Side-chain swaps in an antibody Fv against a fungal DRBM domain

Target, a DRBM domain-containing protein from Agaricomycetes: MSQPSGYKMELNNYLQIRFRSTASLSWVYERVGPDHALQWTAIAYINNIEYGRGTNSQKGAAAEIAAYQTLVALSTSTS

Starting antibody Fv: VH: EVKLEESGAELVRPGASVTLSCAASGYTSDNYVVHWVKQPPVGGLEWIGTLFANLGFSAYNQNFKGRATLTADKSSSTAYMELRSLTSEDSAVYYCTRVELFRDSSGYYPSLIYWGQGTSVTVSS VL: DIQMTQSPSSLSASLGGKVTITCQSSQDIGSSVGWYQHKPGKGPRLLIHYTSRLLPDIPSRFSGSGSGRDYSFSISNLEPEDTATYYCLQHYNETPTFGAGTKLELK

Here is the predicted structure of the unmutated complex.
């Protein structure tokens, strides 16, 4: 429940609260670069539309960036 | 249409706490994201934290962690920032800003479009 | 945290002229940069978001460009009202950060 629990968890919570399901959310992960300087790109899709993207040397951190961007877009709820 | 009205100027002593408010009007939804930003007299703007209002979730700049608390009151459409253990380094203008989702044919663009007028806080002994 | 190195710290320019301000990020930020005008006594005003996208009602004499780590902001046909401090902001990750600002004065 604290902010250290991360944005991926909060994104899942948001989708469960608002839509009673996380089925709209899907993830793609890509590795780029040589083993010594490997980067991970994480991409979050809501109903197959890209909502967030993050790149980091750590896979989990890349996902947190993508989840942050996605949560901001969903939480502003204007359309 | 959208307006963010911040609370009035504060003059406080070192060690005290202050609670600043940011009242929203003209919004069509109460599902929103608010950032708080510090403008010191010298230097650039500094992000303090982010409130996801309908989730009750807040995230903080490490420089303010443990000293700042972000909350909201849905019934009054007002966001709050409490800043504790004030020092002279906290003398600044504090802004609230609300994310707006800009949308066009190429995509969705969350941006910090609406800003309050700022609240001046002066910490002096 | 992602550092935004903004340059120059100050500019002096003539009416009708052109100025360019740059921001370099410490990592690729996917074009998630905004440019703000800030005048004393007012809240910051967003001029450009996502590198080059002008907000409604912002004159086309304001422009932005860049990619990766390198971003530029320009004002052409300078007018007296352009006297202000200008900031870049990255909103790529969960810890938004600003450039140090550029104070623009008209001669």
């Amino acid at each position: 429940m604290s902010q250290p629990s991360g944005y991926k968890m909060e994104l899942n919570n948001y989708l469960q609260i608002r839509f009673r399901s996380t089925a709209s959310l899907s993830w793609v992960y890509e590795r780029v670069g040589p083993d010594h300087a490997l980067q991970w790109t994480a991409i979050a899709y809501i109903n197959n539309i890209e909502y967030g993207r993050g790149t980091n040397s750590q896979k989990g951190a890349a996902a947190e960036i993508a989840a942050y961007q996605t949560l901001v877009a969903l939480s502003t709820s204007t359309s | 249409e959208v307006k963010l009205e911040e609370s009035g100027a504060e003059l406080v002593r070192p060690g005290a706490s202050v609670t600043l408010s940011c009242a929203a009007s003209g919004y069509t939804s109460d599902n929103y994201v608010v950032h708080w930003v510090k403008q010191p007299p010298v230097g650039g703007l500094e992000w303090i934290g982010t409130l996801f209002a309908n989730l009750g979730f807040s995230a903080y700049n490490q420089n303010f962690k443990g000293r700042a608390t972000l909350t909201a009151d849905k019934s009054s459409s007002t966001a709050y920032m409490e800043l504790r253990s004030l020092t002279s380094e906290d003398s600044a203008v504090y802004y609230c800003t609300r994310v707006e989702l800009f949308r066009d044919s190429s995509g969705y663009y969350p941006s910090l479009i609406y800003w309050g007028q700022g609240t001046s806080v002066t910490v002096s002994s | 945290d992602i550092q935004m190195t903004q340059s120059p710290s100050s500019l002096s320019a003539s009416l009708g002229g052109k100025v360019t301000i740059t921001c370099q990020s410490s990592q690729d930020i996917g074009s998630s940069v905004g440019w703000y005008q800030h005048k004393p006594g007012k809240g910051p005003r967003l001029l450009i978001h996502y590198t080059s996208r002008l907000l409604p009602d912002i004159p086309s004499r304001f422009s932005g460009s860049g990619s990766g780590r390198d971003y530029s902001f320009s004002i052409s046909n300078l007018e007296p009202e352009d006297t202000a401090t200008y900031y870049c902001l990255q909103h790529y990750n969960e810890t938004p950060t600003f450039g140090a600002g550029t104070k623009l004065e008209l001669k």

Residues are numbered sequentially along each chain, not by an antibody scheme. Binder residues are marked VH or VL, and unmarked residues belong to the target.

The site centers on the helix carrying I65, Y68, Q69 and L71 through S75. It extends to Y7, E10 and Y14 on another helix, T55 on a strand, and T76 in the C-terminal tail. Initially, CDR-H1 reaches Y14, S75 and T76, CDR-H2 spans both helices, and CDR-H3 lies against V72, A73 and T76. CDR-L3 meets Y7, T55, I65, Y68 and Q69.

Every structure and effect on binding described here comes from computation, not experiment. Each variant is made from and compared with the reference, the best design so far, which changes only when a variant improves on it.

1. What does VH N31T with VL Y92W do? Result: The pair is predicted to be strongly deleterious. In CDR-H1, threonine trades the asparagine's hydrogen bond to Y14 for one to T76. In CDR-L3, tryptophan meets G54 and I65 but lacks the tyrosine's hydrogen bonds to the T55 backbone and Q69. The binder shifts, breaking the backbone bond between VH Y32 and S75. Either swap could be responsible.

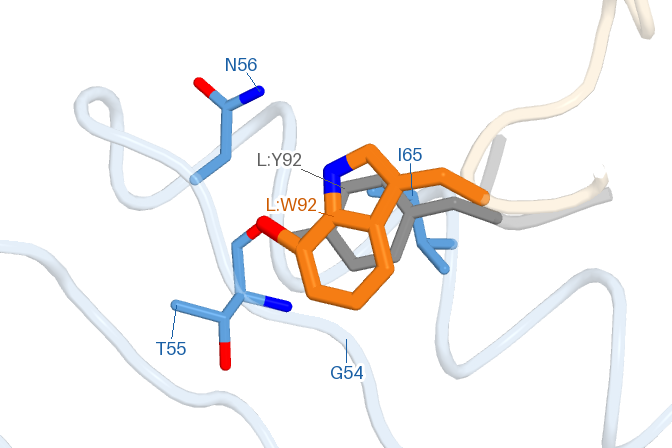
VL Y92W near G54, T55 and I65, with the old binder laid onto the new pose, the old side chain gray, the new one orange and target residues blue. Dashes in these pictures mark polar contacts in a single prediction; the text goes by what most predictions agree on, which may be fewer bonds.

2. How does VH S58M/Y108L fare? Result: A strongly deleterious effect is predicted. Position 58, in CDR-H2, has no steady target contact either way. In CDR-H3, leucine rests against Y51, which the tyrosine only grazed. However, VH L55 loses L71 and VL N93 loses I65, so a local gain may be outweighed by looser packing elsewhere.

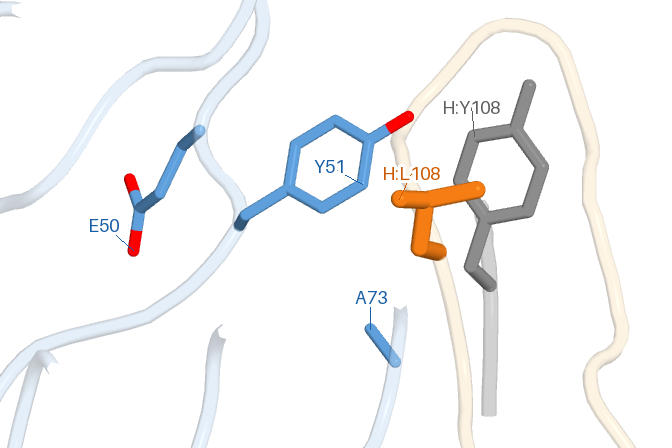
VH Y108L near E50, Y51 and A73.

3. What follows from VH Y108V with VL E94I? Result: This variant is predicted to be strongly deleterious. Valine only brushes E50, Y51 and A73. In CDR-L3, isoleucine keeps the glutamate's contacts with Y7 and Y68 and adds P4. Yet the pose moves, pulling VH Y32 and VH V33 from S75 and VH V99 from T76, which may explain the cost.

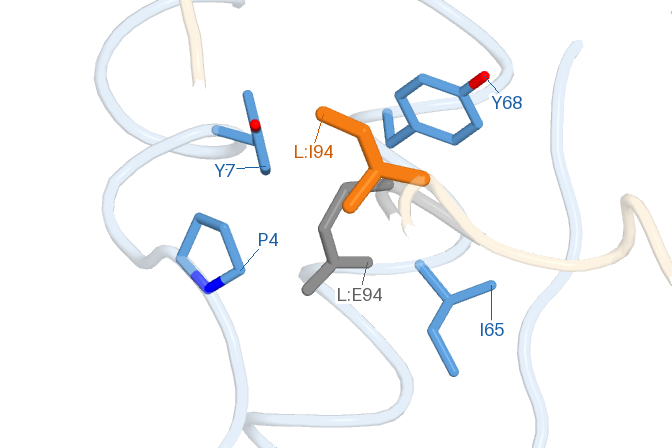
VL E94I near P4, Y7 and Y68.

4. What about VH F52L with VL E94Q? Result: The prediction is strongly deleterious. The CDR-H2 phenylalanine bridges both helices through Y7, L71 and V72, whereas leucine reaches only L71, and VH L55 loses its own L71 contact. Glutamine retains Y7 and Y68 and adds P4. Reduced hydrophobic coverage is a plausible cause, though the lost charge could also matter.

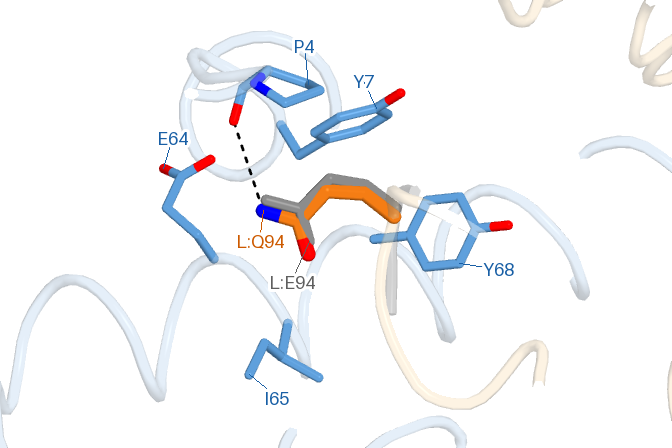
VL E94Q near P4, Y7 and Y68.

5. How does VH F52H with VL Y92R compare? Result: Together they are predicted to be strongly deleterious. The model cannot place the binder reliably, so the new contacts are unknown. Histidine is more polar than the ring that covered L71 and V72, and arginine puts a flexible, charged chain where a ring lay against I65. Either could be a poor match.

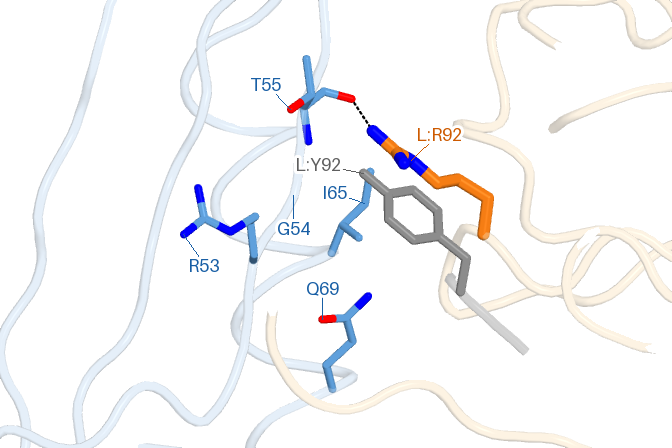
VL Y92R near T55, I65 and Q69.

6. What is the effect of VL H91Y/E94K? Result: These CDR-L3 swaps are predicted to be strongly deleterious, and the binding pose is uncertain. Tyrosine enlarges a residue that only skimmed Y68, while lysine reverses the charge beside Y7 and Y68. Crowding or electrostatics might be involved, but their shares cannot be separated.

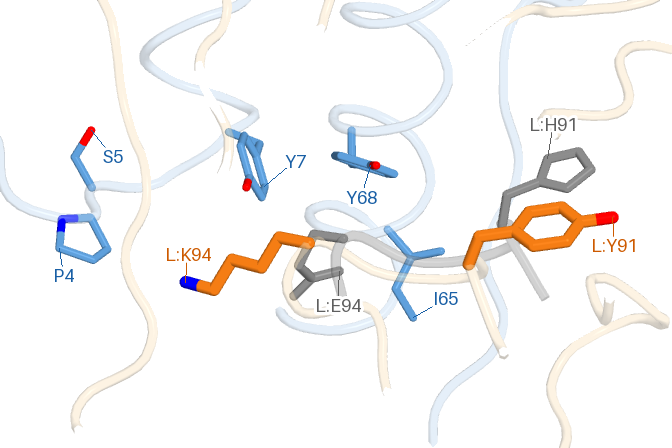
VL H91Y/E94K near P4, Y7 and Y68.

7. What happens with VH Y32S/R103N? Result: The variant is predicted to be deleterious. Serine loses the backbone-to-backbone hydrogen bond with S75, and asparagine in CDR-H3 loses the arginine's faint contact with S79. A new bond from VL H91 to Y68 does not compensate. The ring at VH 32 may help hold its loop in bonding position.

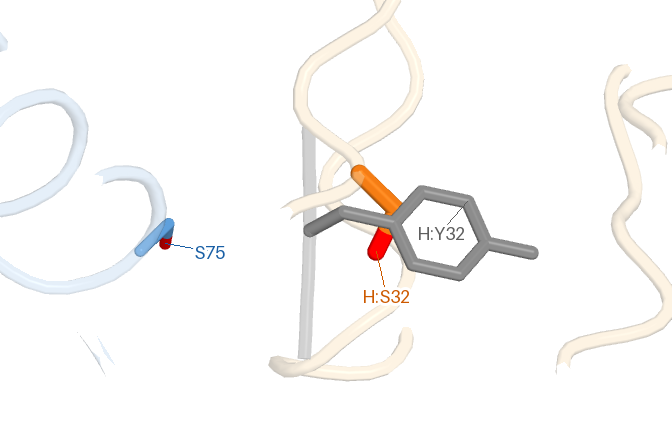
VH Y32S beside S75.

8. What does VH Y32F/I113V do? Result: The pair is predicted to be beneficial and becomes the reference. Phenylalanine preserves the backbone bond to S75. Position 113, in CDR-H3, makes no steady target contact as either residue, but VH Y108 gains a hydrogen bond to Y51. This suggests a subtle adjustment of the loop, although this variant alone cannot assign the credit.

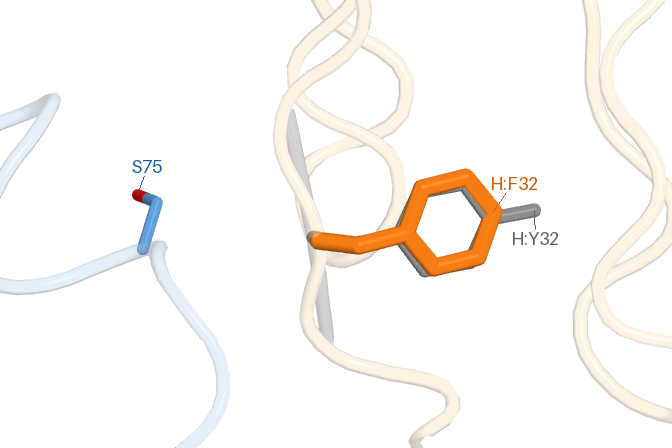
VH Y32F beside S75.

9. How does VH S29H fare? Result: A strongly deleterious effect is predicted. This CDR-H1 serine lightly touches S77, while histidine brushes T76 and S79. VH F52 gains Y68, but VH N31 loses a hydrogen bond that it makes to the L74 backbone in the current reference. The larger side chain may disturb the loop's fit at the helix end.

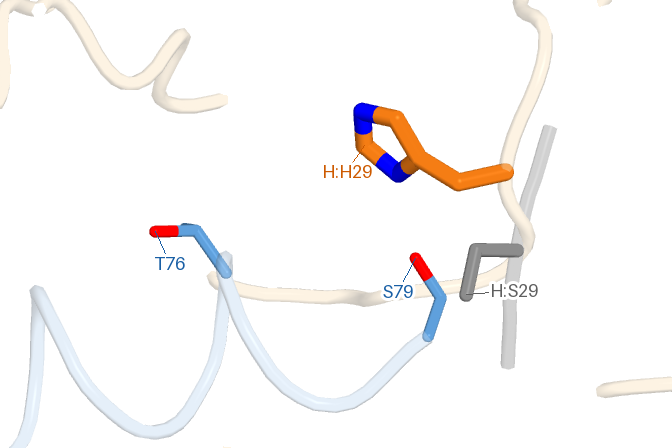
VH S29H near T76 and S79, with the old binder laid onto the new pose.

10. What about VH L101H with VL Y92F? Result: The combination is predicted to be strongly deleterious. In CDR-H3, leucine covers A73 and T76, but histidine keeps only T76. Phenylalanine touches T55 but has no hydroxyl to bond with its backbone, and the I65 and Q69 contacts vanish. The binder shifts and CDR-H1 loses its bonds to L74 and S75. Both swaps may contribute.

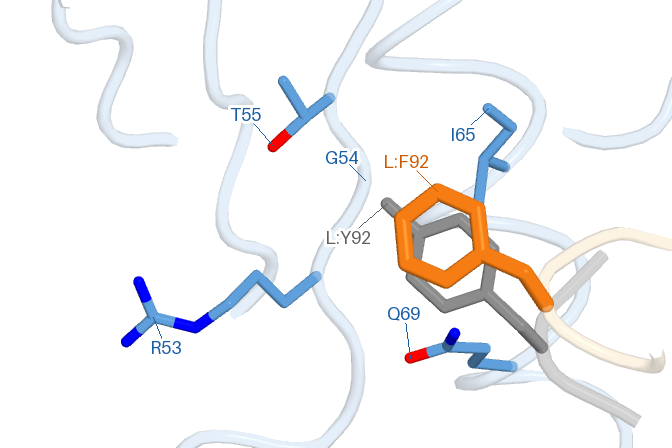
VL Y92F near T55, I65 and Q69.

11. What follows from VH F52D? Result: This single swap is predicted to be strongly deleterious and leaves no dependable pose. A short, charged side chain replaces the ring lying against Y7, L71 and V72. Burying a carboxylate there would be costly, and the leucine and histidine variants also fit a need for a large nonpolar ring.

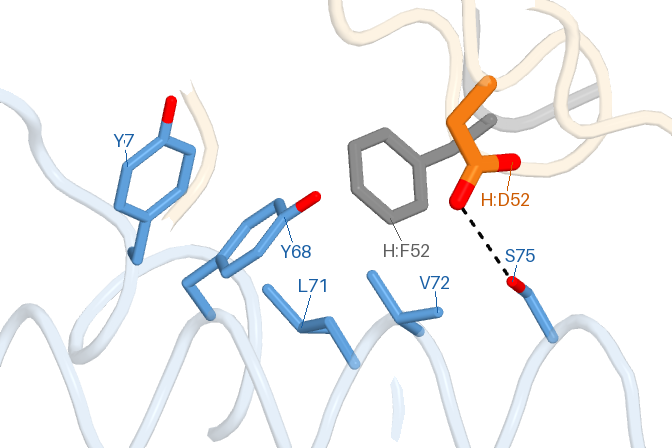
VH F52D near Y7, L71 and V72.

12. How does VH E100D with VL Y92W compare? Result: The prediction is strongly deleterious. In CDR-H3, the shorter aspartate gives up a marginal contact with T76. Tryptophan lies against R53, G54 and I65 and keeps the backbone bond to Q69, but not the bond to T55. The pose changes, and CDR-H1 loses its bonds to L74 and S75. Broader contact apparently does not ensure a better fit, though neither swap is isolated.

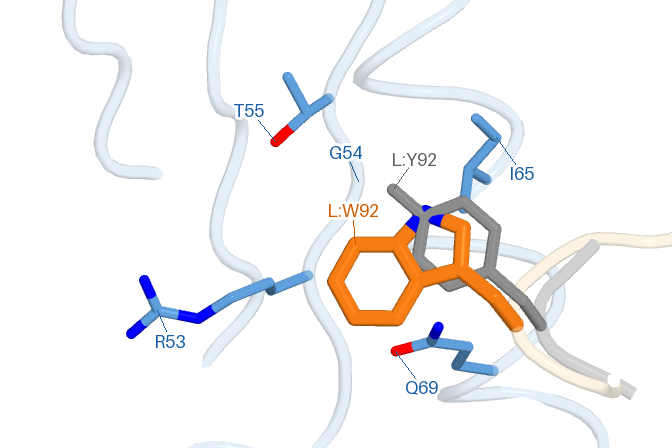
VL Y92W near R53, G54, T55, I65 and Q69.

13. What is the effect of VL H91I? Result: It is predicted to be strongly deleterious. Both side chains merely graze Y68, so local contacts do not explain this. Elsewhere, VH Y108 gains A73, but CDR-H1 loses its bonds to L74 and S75. The histidine may support the arrangement of the loops, a role that neither isoleucine nor tyrosine appears to fill.

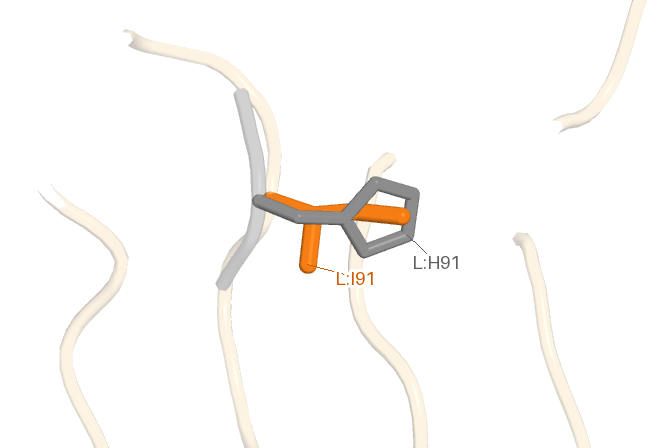
VL H91I, with no target residue close enough to be drawn.

14. What happens with VH N31Y? Result: The swap is predicted to be strongly deleterious. Asparagine touches S75 and hydrogen-bonds to the backbones of L74 and S77, while tyrosine retains only the S75 contact. A compact amide probably suits the exposed backbone at the helix end, consistent with the threonine variant too.

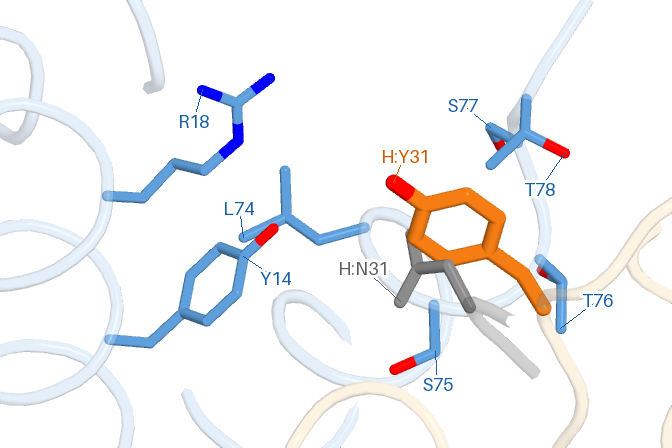
VH N31Y near L74, S75 and S77.

15. How does VL E94I fare on its own? Result: A strongly deleterious effect is predicted. Isoleucine again keeps Y7 and Y68 and adds P4, but the binder moves and CDR-H1 loses its bonds to L74 and S75. Glutamine and lysine variants also fared poorly, so glutamate's charge and shape together may help set the pose, although no salt bridge is seen.

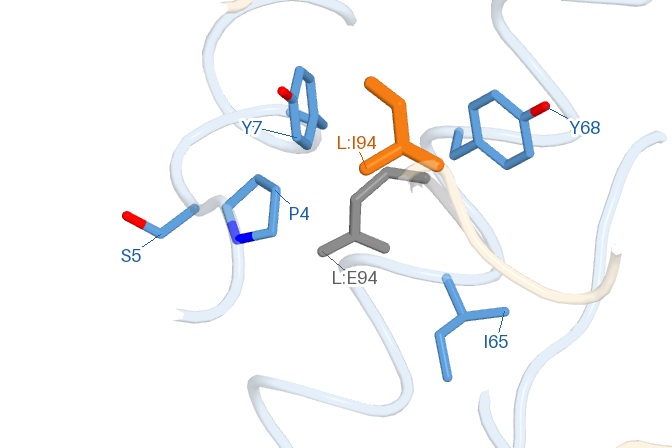
VL E94I near P4, Y7 and Y68.

16. What does VH E100P/L101M do? Result: These swaps are predicted to be strongly deleterious. Proline loses the faint T76 contact, and methionine covers V72 and A73 instead of A73 and T76. As the pose shifts, VH V99 also leaves T76, and VH N31 leaves L74 and S75. Proline's rigidity or methionine's different reach could be reshaping CDR-H3.

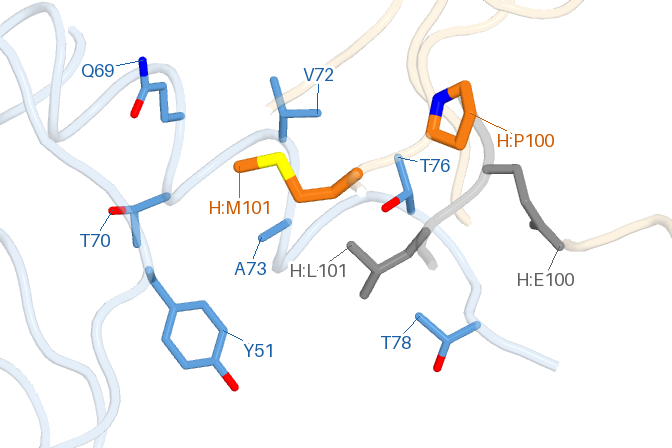
VH E100P/L101M near V72, A73 and T76.

17. What about VH F32Y? Result: Restoring tyrosine is predicted to be beneficial, making this the reference. The backbone bond to S75 persists, and VH F52 gains contact with S75. No target contact explains a role for the hydroxyl. Only VH I113V now differs from the start, so that swap accounts for the net improvement, presumably indirectly.

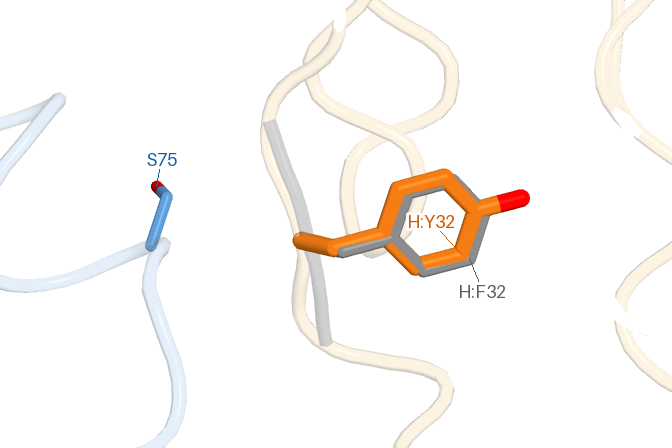
VH F32Y beside S75.

18. How does VL S32I/V33L compare? Result: This CDR-L1 pair is predicted to be beneficial and is carried forward. Isoleucine lightly touches Q69, where serine had no steady contact, and position 33 has none before or after. So little contact hardly explains the gain. Larger nonpolar side chains may firm up the loop, but neither swap is tested alone.

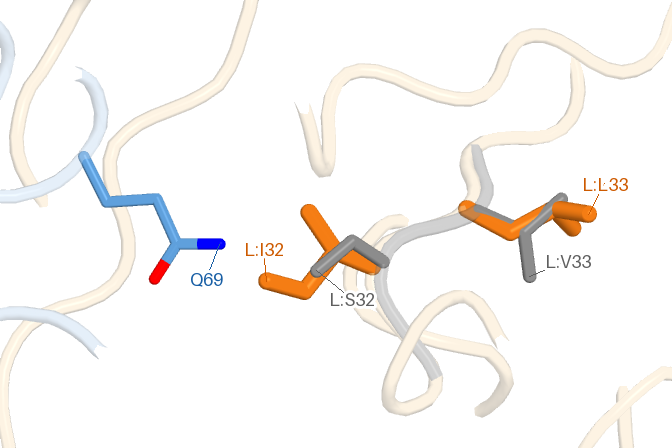
VL S32I/V33L near Q69.

The best design overall combines VH I113V with VL S32I/V33L. It is predicted to be strongly beneficial for binding relative to the start, and its interface is modelled with confidence.

Final sequence: VH: EVKLEESGAELVRPGASVTLSCAASGYTSDNYVVHWVKQPPVGGLEWIGTLFANLGFSAYNQNFKGRATLTADKSSSTAYMELRSLTSEDSAVYYCTRVELFRDSSGYYPSLVYWGQGTSVTVSS VL: DIQMTQSPSSLSASLGGKVTITCQSSQDIGSILGWYQHKPGKGPRLLIHYTSRLLPDIPSRFSGSGSGRDYSFSISNLEPEDTATYYCLQHYNETPTFGAGTKLELK

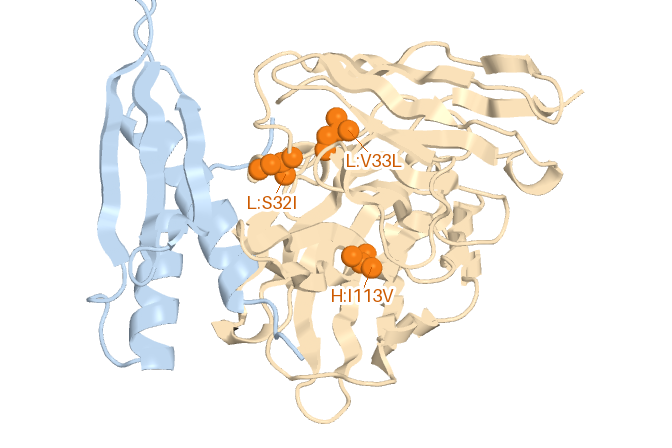
The whole final complex, with the target pale blue, the binder pale orange and side chains that differ from the start as orange spheres.

The predictions favor nonpolar coverage of the helices. VH F52 supplies a large ring against Y7, L71, V72 and S75, flanked by VH L55 on Y14 and L71 and VH F57 on Y7 and E10. VH V99, VH L101 and VH P110 together cover V72, A73 and T76.

At the edges, they favor well-placed hydrogen bonds. Small polar VH S29 and VH N31 bond to S77, and aromatic VH Y32 bonds through its backbone to S75. Tyrosines reach the strands, VH Y108 bonding to Y51 and VL Y92 to the T55 backbone, though neither was swapped alone. Glutamate is preferred at VL 94, beside Y7 and Y68, and histidine at VL 91.

The predictions disfavor a smaller or charged residue at VH 52, bulky rings at VH 29 and VH 31, and extra contacts that pull CDR-H1 from the helix end. The retained gains come from aliphatic swaps with little or no direct target contact, which leave the main anchors in place.